# Mutating a nanobody against a FeoA-like domain

The target is the ferrous iron transporter FeoA-like domain-containing protein from Halobacteriaceae.

Target sequence: MNSSEESGTVVAEMEAGQTGRIERVGAEIRKQVTSMGVRPGQELEFHTKQPFNGPVVVSVGHSMTSLSREYARQIIVSLE

Starting nanobody, numbered sequentially: QVQLVETGGGLVQAGGSLRLSCAASGRTISGYIMAWFRQAPGTEREFVALIYTDGGTKYADSVKGRFVISRDNDKNMAYLQMNSLKSEDTAIYYCGAKDARDVDYLYEPDGYQYWGQGTQVTVSS

Modelled complex:
Amino acid sequence: MNSSEESGTVVAEMEAGQTGRIERVGAEIRKQVTSMGVRPGQELEFHTKQPFNGPVVVSVGHSMTSLSREYARQIIVSLE
Amino acid sequence: QVQLVETGGGLVQAGGSLRLSCAASGRTISGYIMAWFRQAPGTEREFVALIYTDGGTKYADSVKGRFVISRDNDKNMAYLQMNSLKSEDTAIYYCGAKDARDVDYLYEPDGYQYWGQGTQVTVSS
């Protein structure tokens, strides 16, 4: 489809209770987050964001995990 | 549709400081990653610093600890504070913007959609 305009929602900017399907993961972090189940096609549920640039807590598939804010800035979901 | 204009360049002695400003118009920068790149004659435009929408930052190794990128979304501005300047910092400095949802090519000029015309920084010994 049209590649000149980006779509989706940055995980770091999600709100509690939102869910979405992971569409893109930044190349820089791909190796590190793949072992945590973070890859395109997986479902992500946003739970909470810790203050002061702290990590975000999400569920990916059936596992709850904590993502650094740096990683969360590079994961894009399509909200459901 | 985003216009960027850099100001604040000039001539400065080694060890000195300058603050660059990047004024954006056309759209708010709140959804954009803002970055500074620089280009010396005969070289490719190289990454200096970026700042995410939430204030998180990244720096090239050559400027870490000396340069500070910042943003003010209310004023639609990005800034680059340059301290402890060296002759190697002499270049044209460009402000760039990219959609925050475009998560690749963060450190490459080709990853940025909008550019200013640049401002010259010259560091004399």
């Amino acid at each position: 489809m049209n590649s000149s305009e980006e779509s989706g929602t940055v995980v770091a900017e999600m709100e509690a209770g939102q869910t979405g399907r992971i569409e893109r993961v930044g190349a820089e972090i791909r190796k590190q987050v793949t072992s945590m189940g973070v890859r395109p096609g997986q479902e992500l549920e946003f739970h909470t964001k810790q203050p002061f640039n702290g990590p975000v807590v999400v569920s990916v598939g059936h596992s709850m995990t904590s993502l650094s804010r740096e990683y969360a800035r590079q994961i894009i979901v399509s909200l459901e | 549709q985003v216009q960027l204009v850099e100001t604040g360049g000039g001539l400065v002695q080694a060890g000195g400081s300058l603050r660059l400003s990047c004024a954006a118009s056309g759209r708010t920068i709140s959804g954009y990653i803002m970055a500074w790149f620089r280009q010396a004659p005969g070289t490719e435009r190289e990454f200096v610093a970026l700042i995410y929408t939430d204030g998180g930052t990244k720096y090239a190794d050559s400027v870490k600890g000396r340069f500070v990128i910042s943003r003010d979304n209310d004023k639609n501005m990005a800034y680059l504070q340059m301290n402890s300047l060296k002759s190697e910092d002499t270049a044209i400095y460009y402000c760039g913007a990219k959609d925050a949802r475009d998560v690749d090519y963060l450190y490459e000029p080709d990853g940025y959609q909008y550019w200013g015309q640049g401002t010259q920084v010259t560091v004399s010994s």

All structures and binding outcomes here are computed predictions, and none comes from an assay.

## Variant 1

Problem: The starting nanobody is the first working design. What do its mutations Lys58 to Arg (CDR2) and Asp99 to Glu (CDR3) do to predicted binding?

Solution: Binding is predicted to weaken, so neither is kept. Arg58 retains lysine's salt bridges to target Glu28 and Glu70 but no longer packs against Glu70. Asp99 rests against target Glu6, whereas the longer Glu99 only grazes Glu5. Either loss could be responsible.

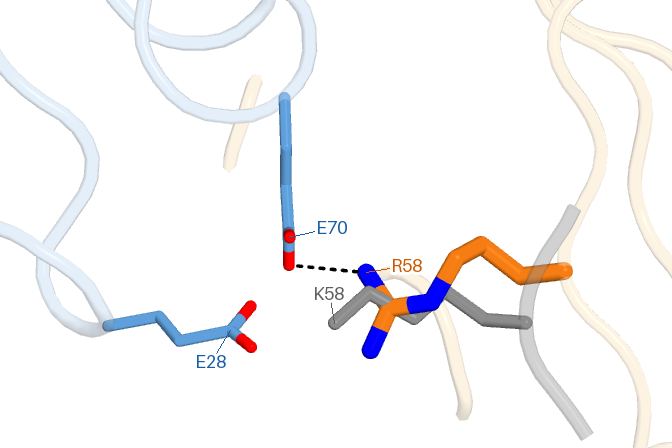
Lys58 to Arg beside target Glu28 and Glu70, with the old side chain gray, the new one orange and target residues blue. The close-ups each come from a single predicted structure, whose polar contacts are dashed; some don't hold up in repeat predictions, and the text doesn't count them.

## Variant 2

Problem: Does Gly56 to Asn, in CDR2, favour or disfavour predicted binding?

Solution: It strongly disfavours it. Gly56 lightly brushes target Arg73, and with asparagine the nanobody has no reliable placement. The loop may need glycine's unusual backbone freedom.

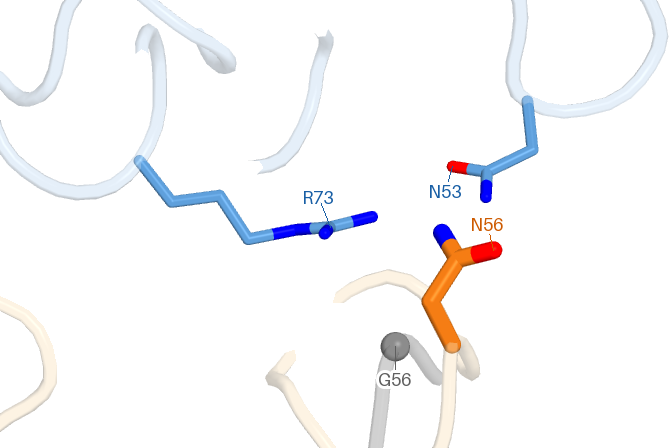
Gly56 to Asn near target Asn53 and Arg73.

## Variant 3

Problem: If Arg101 to Phe is introduced in CDR3, does predicted binding go down?

Solution: Yes, it drops. Arg101 packs against target Glu6 and Ser7 and hydrogen-bonds to Glu6's backbone, while its own backbone bonds to target Arg24. Phenylalanine extends the packing to Gly8 and Val10, but both bonds disappear, as does binder Asp99's contact with Glu6. Extra packing apparently cannot replace these polar anchors.

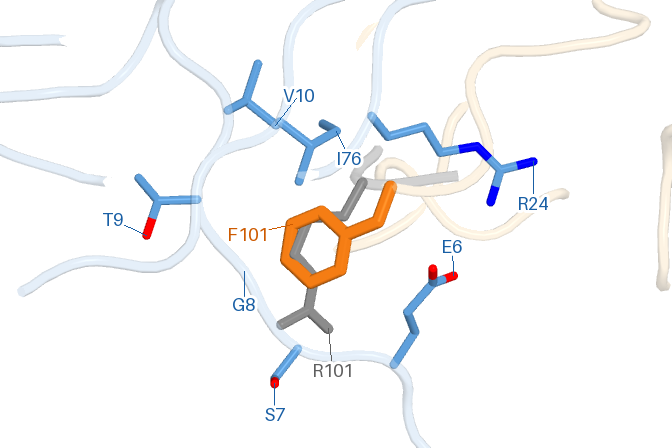
Arg101 to Phe among target Glu6, Ser7, Gly8, Val10 and Arg24.

## Variant 4

Problem: How is predicted binding affected by Ala100 to Lys with Tyr107 to Phe, both in CDR3?

Solution: Positively, and this becomes the working design. Alanine scarcely reaches target Val10, but lysine lies against Val10 and Glu13 and forms a salt bridge with Glu13. Phe107 gives up tyrosine's hydrogen bond to target Glu28 while still packing there. Binder Tyr52 also gains packing and a hydrogen bond with target Glu70. The new charge pair plausibly helps, though the two mutations cannot be separated.

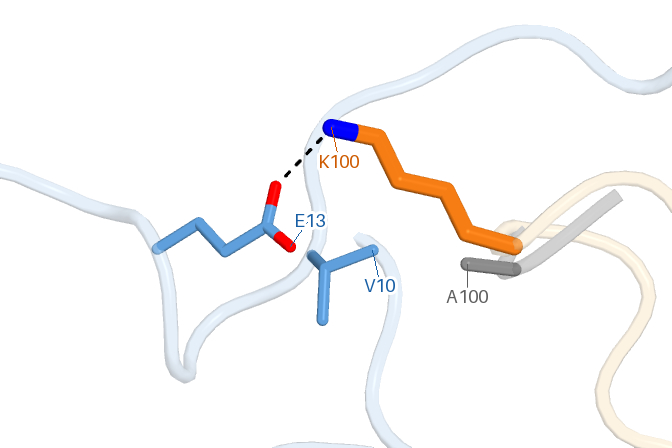
Ala100 to Lys beside target Val10 and Glu13.

## Variant 5

Problem: How does Asp54 to Arg (CDR2), together with Tyr105 to Leu (CDR3), change predicted affinity?

Solution: It probably lowers it sharply, and no dependable pose emerges. Asp54 packs and forms a salt bridge with target Arg73, so arginine would put like charges together. Tyr105 has no consistent target contact, but its replacement may contribute too.

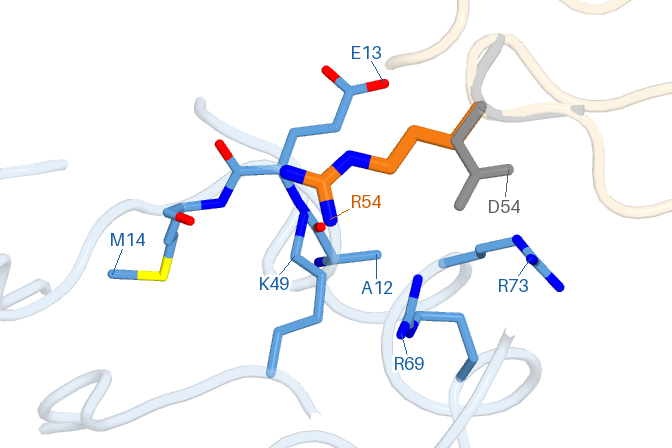
Asp54 to Arg, overlaid on the working design's pose, near target Glu13, Arg69 and Arg73.

## Variant 6

Problem: Is a gain, a loss or no change predicted from Tyr52 to Gln, in CDR2?

Solution: A large loss. Tyr52 hydrogen-bonds to target Glu70 and lies against both Glu70 and Arg73. With glutamine, the binding position becomes uncertain. Glutamine can form hydrogen bonds, so the missing feature is probably the ring's breadth or reach.

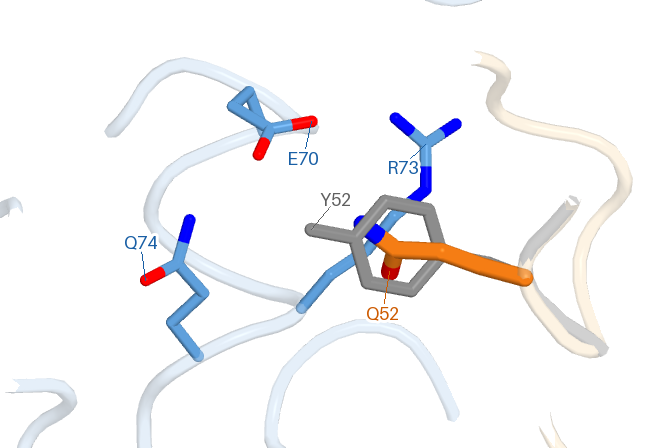
Tyr52 to Gln, overlaid on the working design's pose, near target Glu70, Arg73 and Gln74.

## Variant 7

Problem: What consequence do Asp99 to Tyr and Asp102 to Met, in CDR3, have for predicted binding?

Solution: Binding is predicted to become much weaker. Both aspartates pack against target Glu6, with Asp102 close to its like charge. Tyr99 hardly touches Glu6, and Met102 lies against Glu5 instead. Any relief from repulsion seems outweighed, perhaps by the lost fit.

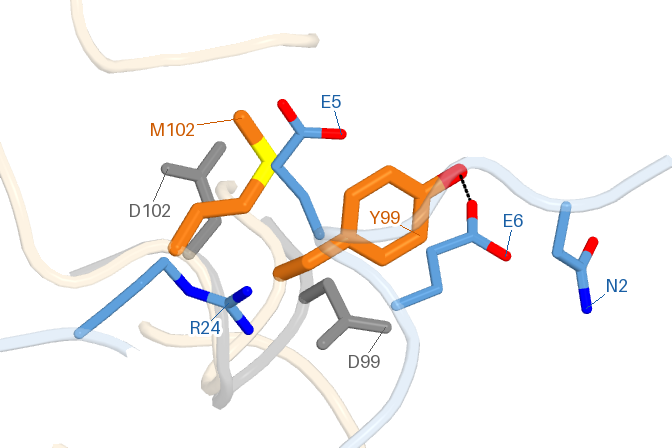
Asp99 to Tyr and Asp102 to Met near target Glu5, Glu6 and Arg24.

## Variant 8

Problem: Does Gly56 to Gln favour or disfavour predicted binding?

Solution: It heavily disfavours it. Glycine's light touch on target Arg73 gives way to a complex with no trustworthy pose. This longer amide fares as asparagine does.

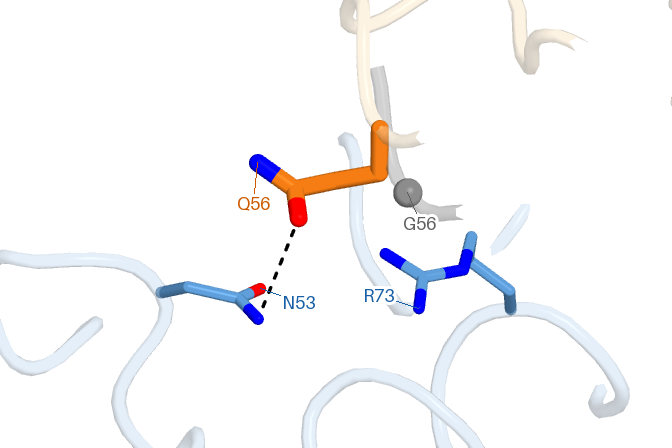
Gly56 to Gln near target Asn53 and Arg73.

## Variant 9

Problem: If Tyr52 to Asn and Tyr105 to Asn are introduced, does predicted binding go down?

Solution: Yes, steeply, and the nanobody cannot be placed with confidence. Asparagine is probably too small to span target Glu70 and Arg73 as Tyr52 does. That agrees with variant 6, although the mutation at 105 may add to the loss.

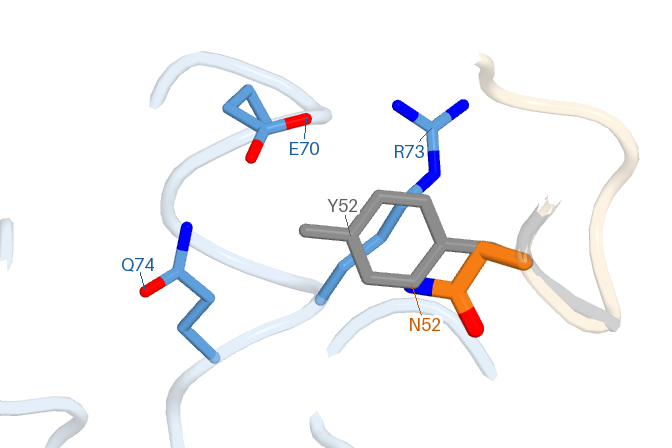
Tyr52 to Asn, overlaid on the working design's pose, near target Glu70, Arg73 and Gln74.

## Variant 10

Problem: How is predicted binding affected by Asp104 to Ser, in CDR3?

Solution: It hardly is, and the working design keeps aspartate. Serine drops the hydrogen bond to the backbone of target Ala27, and binder Arg101 stops packing against target Ile76. These contacts seem dispensable in this design.

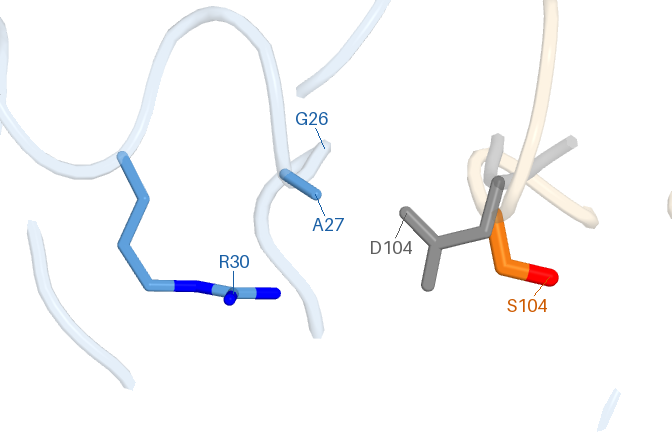
Asp104 to Ser near target Gly26, Ala27 and Arg30.

## Variant 11

Problem: How does Gly56 to Val change predicted affinity?

Solution: It probably lowers it greatly. No convincing pose remains. A branched hydrophobic residue beside target Arg73 does no better than the amides, which suggests polarity is not the issue.

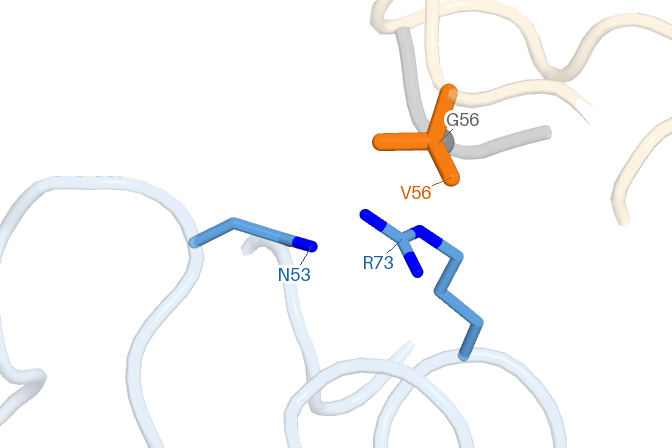
Gly56 to Val near target Asn53 and Arg73.

## Variant 12

Problem: Is a gain, a loss or no change predicted from Gly56 to Tyr?

Solution: A loss, though milder than with the other replacements so far. Tyrosine packs against target Arg73, but binder Asp54 loses its packing there and Tyr52 lets go of target Glu70. The ring may partly repay the disturbance it causes in CDR2.

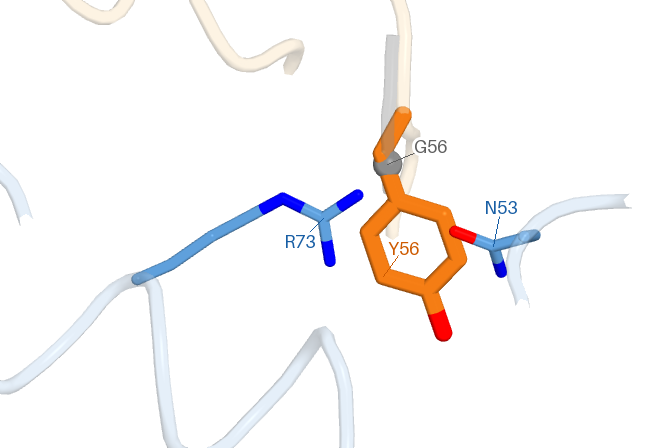
Gly56 to Tyr near target Asn53 and Arg73.

## Variant 13

Problem: What consequence do Asp104 to Phe and Asp110 to Phe, in CDR3, have for predicted binding?

Solution: Binding is predicted to become weaker. Phe104 trades the hydrogen bond to target Ala27 for packing against Arg24, and Phe110 loses aspartate's faint contact with target Met1. Binder Tyr52 also parts from target Glu70. Since serine is tolerated at 104, the added bulk or the mutation at 110 may matter more than the missing bond to Ala27.

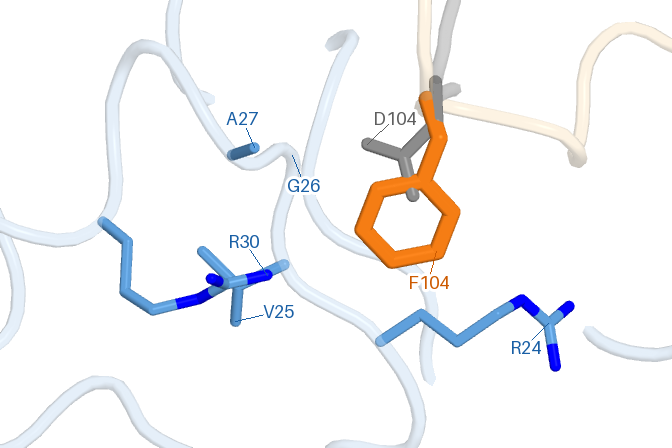
Asp104 to Phe near target Arg24, Ala27 and Arg30.

## Variant 14

Problem: Does Gln113 to Arg, in CDR3, favour or disfavour predicted binding?

Solution: It favours it, and this becomes the working design. Glutamine skims target Ser3, and arginine holds no lasting contact in this model, so contacts do not explain the gain. Attraction to the target's acidic N-terminal stretch is one possibility.

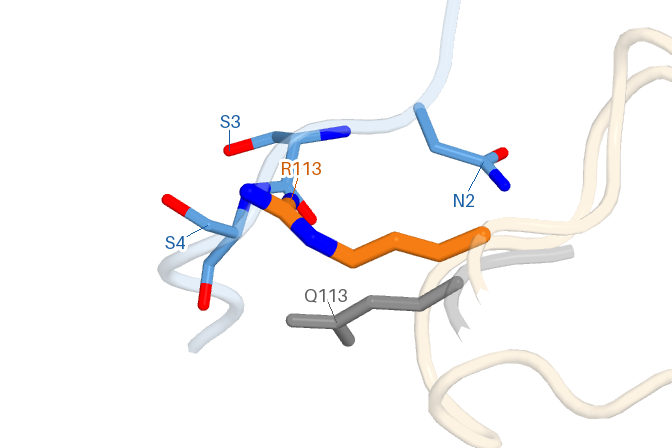
Gln113 to Arg near target Asn2, Ser3 and Ser4.

## Variant 15

Problem: If Asp104 to Thr is introduced, does predicted binding go down?

Solution: Yes, it drops. In the current working design, Asp104 forms a salt bridge with target Arg30 as well as bonding to Ala27's backbone. Threonine keeps neither. The added bridge, or threonine's branching, may explain why this costs more than serine did.

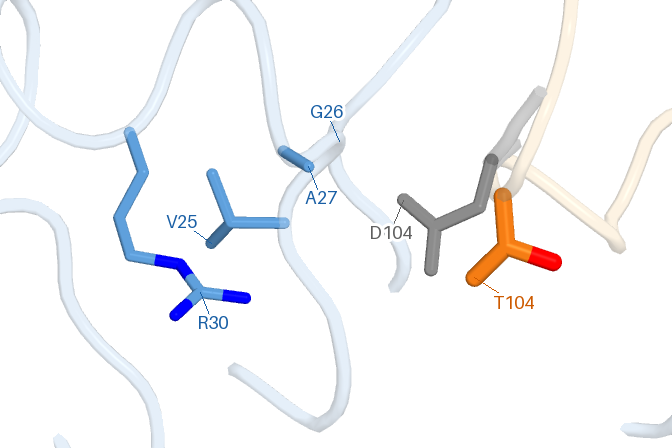
Asp104 to Thr near target Gly26, Ala27 and Arg30.

## Variant 16

Problem: How is predicted binding affected by Lys100 to Ser with Val103 to Pro, both in CDR3?

Solution: Negatively. Serine loses the salt bridge to target Glu13 and only grazes its surroundings. Proline keeps valine's packing on target Gly26 and Gln74 but misses Ile76. Binder Asp104 settles against target Gly26 and Ala27 while losing Arg30, and binder Tyr52 leaves Glu70. Either mutation could drive the decline.

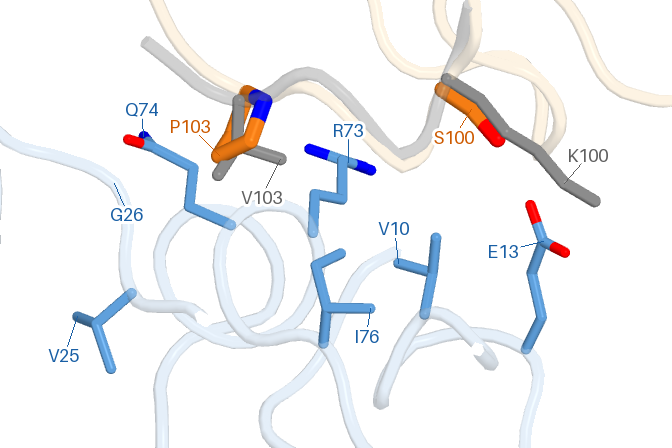
Lys100 to Ser and Val103 to Pro among target Val10, Glu13, Gly26, Gln74 and Ile76.

## Variant 17

Problem: How does Lys100 to Pro, together with Arg113 to His, change predicted affinity?

Solution: It probably lowers it substantially. Proline gives up lysine's salt bridge to target Glu13 and its packing on Val10 and Glu13, and His113 merely brushes target Ser4. Binder Tyr52 loses Glu70, and Asp54 stops packing against target Arg73. Removing two positive charges and constraining CDR3 may both contribute.

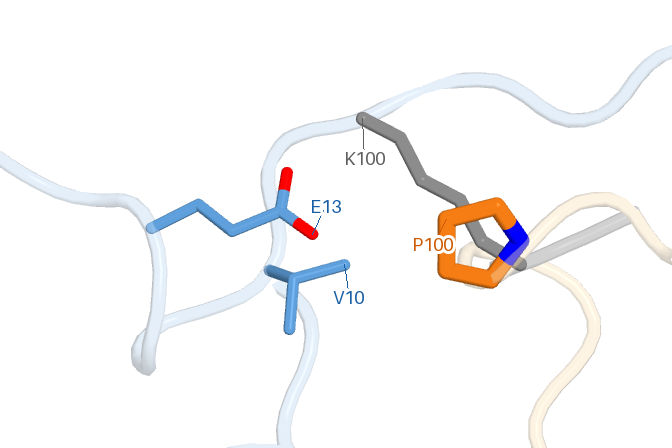
Lys100 to Pro beside target Val10 and Glu13.

## Variant 18

Problem: Is a gain, a loss or no change predicted from Lys58 to Arg alone?

Solution: A gain, and this becomes the working design. Here Lys58 packs against target Glu70 but forms a salt bridge only with Glu28. Arginine keeps the packing and bridges both glutamates, probably thanks to its broad guanidinium group. The loss in variant 1 may therefore come from Asp99 to Glu, although the surrounding sequence also differs.

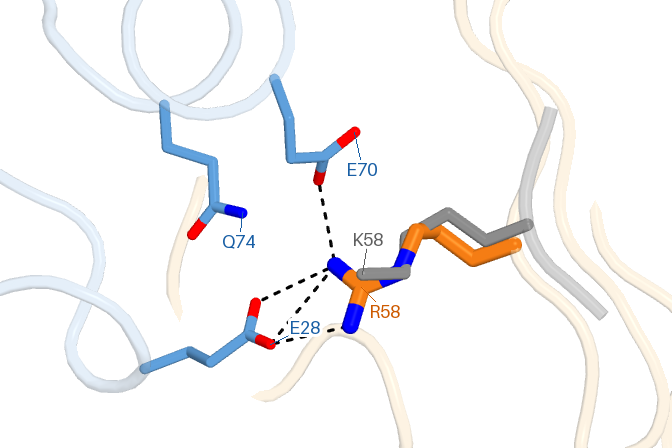
Lys58 to Arg beside target Glu28, Glu70 and Gln74.

## Variant 19

Problem: What consequence does Gly56 to Ser have for predicted binding?

Solution: Binding is predicted to become far weaker, so glycine stays. Serine gains a hydrogen bond to target Arg73, but binder Asp54 stops packing there. Binder Thr53 loses its hydrogen bond to target Glu13, and Arg101 its backbone bond to target Arg24. With even this small residue so costly, loop shape is a likelier explanation than bulk alone.

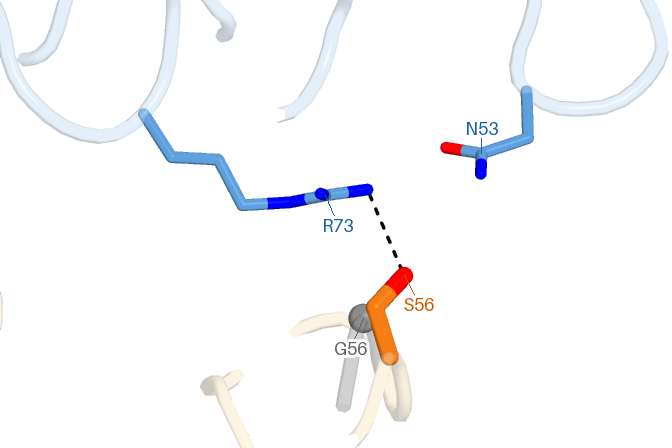
Gly56 to Ser near target Asn53 and Arg73.

## What the predictions favour

The best design is variant 18, which carries Lys58 to Arg, Ala100 to Lys, Tyr107 to Phe and Gln113 to Arg. It is predicted to bind far better than the starting nanobody, with a confidently modelled interface.

Final sequence: QVQLVETGGGLVQAGGSLRLSCAASGRTISGYIMAWFRQAPGTEREFVALIYTDGGTRYADSVKGRFVISRDNDKNMAYLQMNSLKSEDTAIYYCGAKDKRDVDYLFEPDGYRYWGQGTQVTVSS

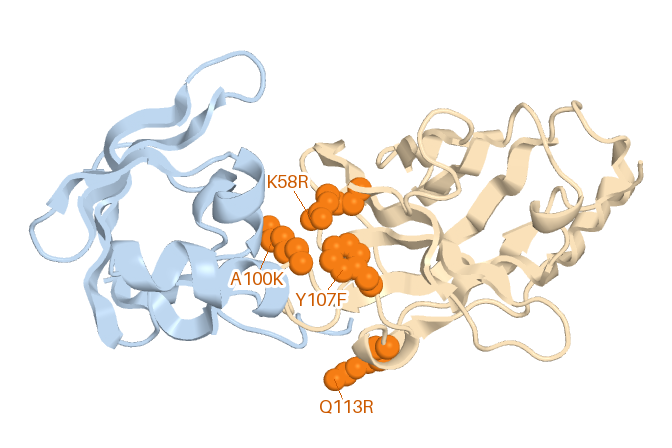
The final complex, with the target pale blue, the nanobody pale orange and the mutated side chains as orange spheres.

The predictions favour long, positive side chains facing the target's glutamates. Arg58 pairs with Glu28 and Glu70, Lys100 with Glu13, and Arg113, in the final model, with Glu5. Arg101 anchors CDR3 to the backbone of target Glu6. Where the target is positive, the binder offers aspartates: Asp54 for Arg73, Asp102 for Arg24 and Asp104 for Arg30.

The favoured CDR2 also keeps the Tyr52 ring across target Glu70 and Arg73, the Thr53 hydroxyl at Glu13, and glycine at 56. In CDR3, hydrophobic side chains supply packing, with Val103 against target Gly26, Gln74 and Ile76, Leu106 against Gln74, and Phe107 against Glu28.

The predictions argue against replacing Gly56, putting an amide at 52, or trading Arg101's hydrogen bonding for aromatic packing. Less certainly, since these mutations come in pairs, they also discourage reversing the charge at 54, shortening Lys100 and enlarging Asp99 or Asp102.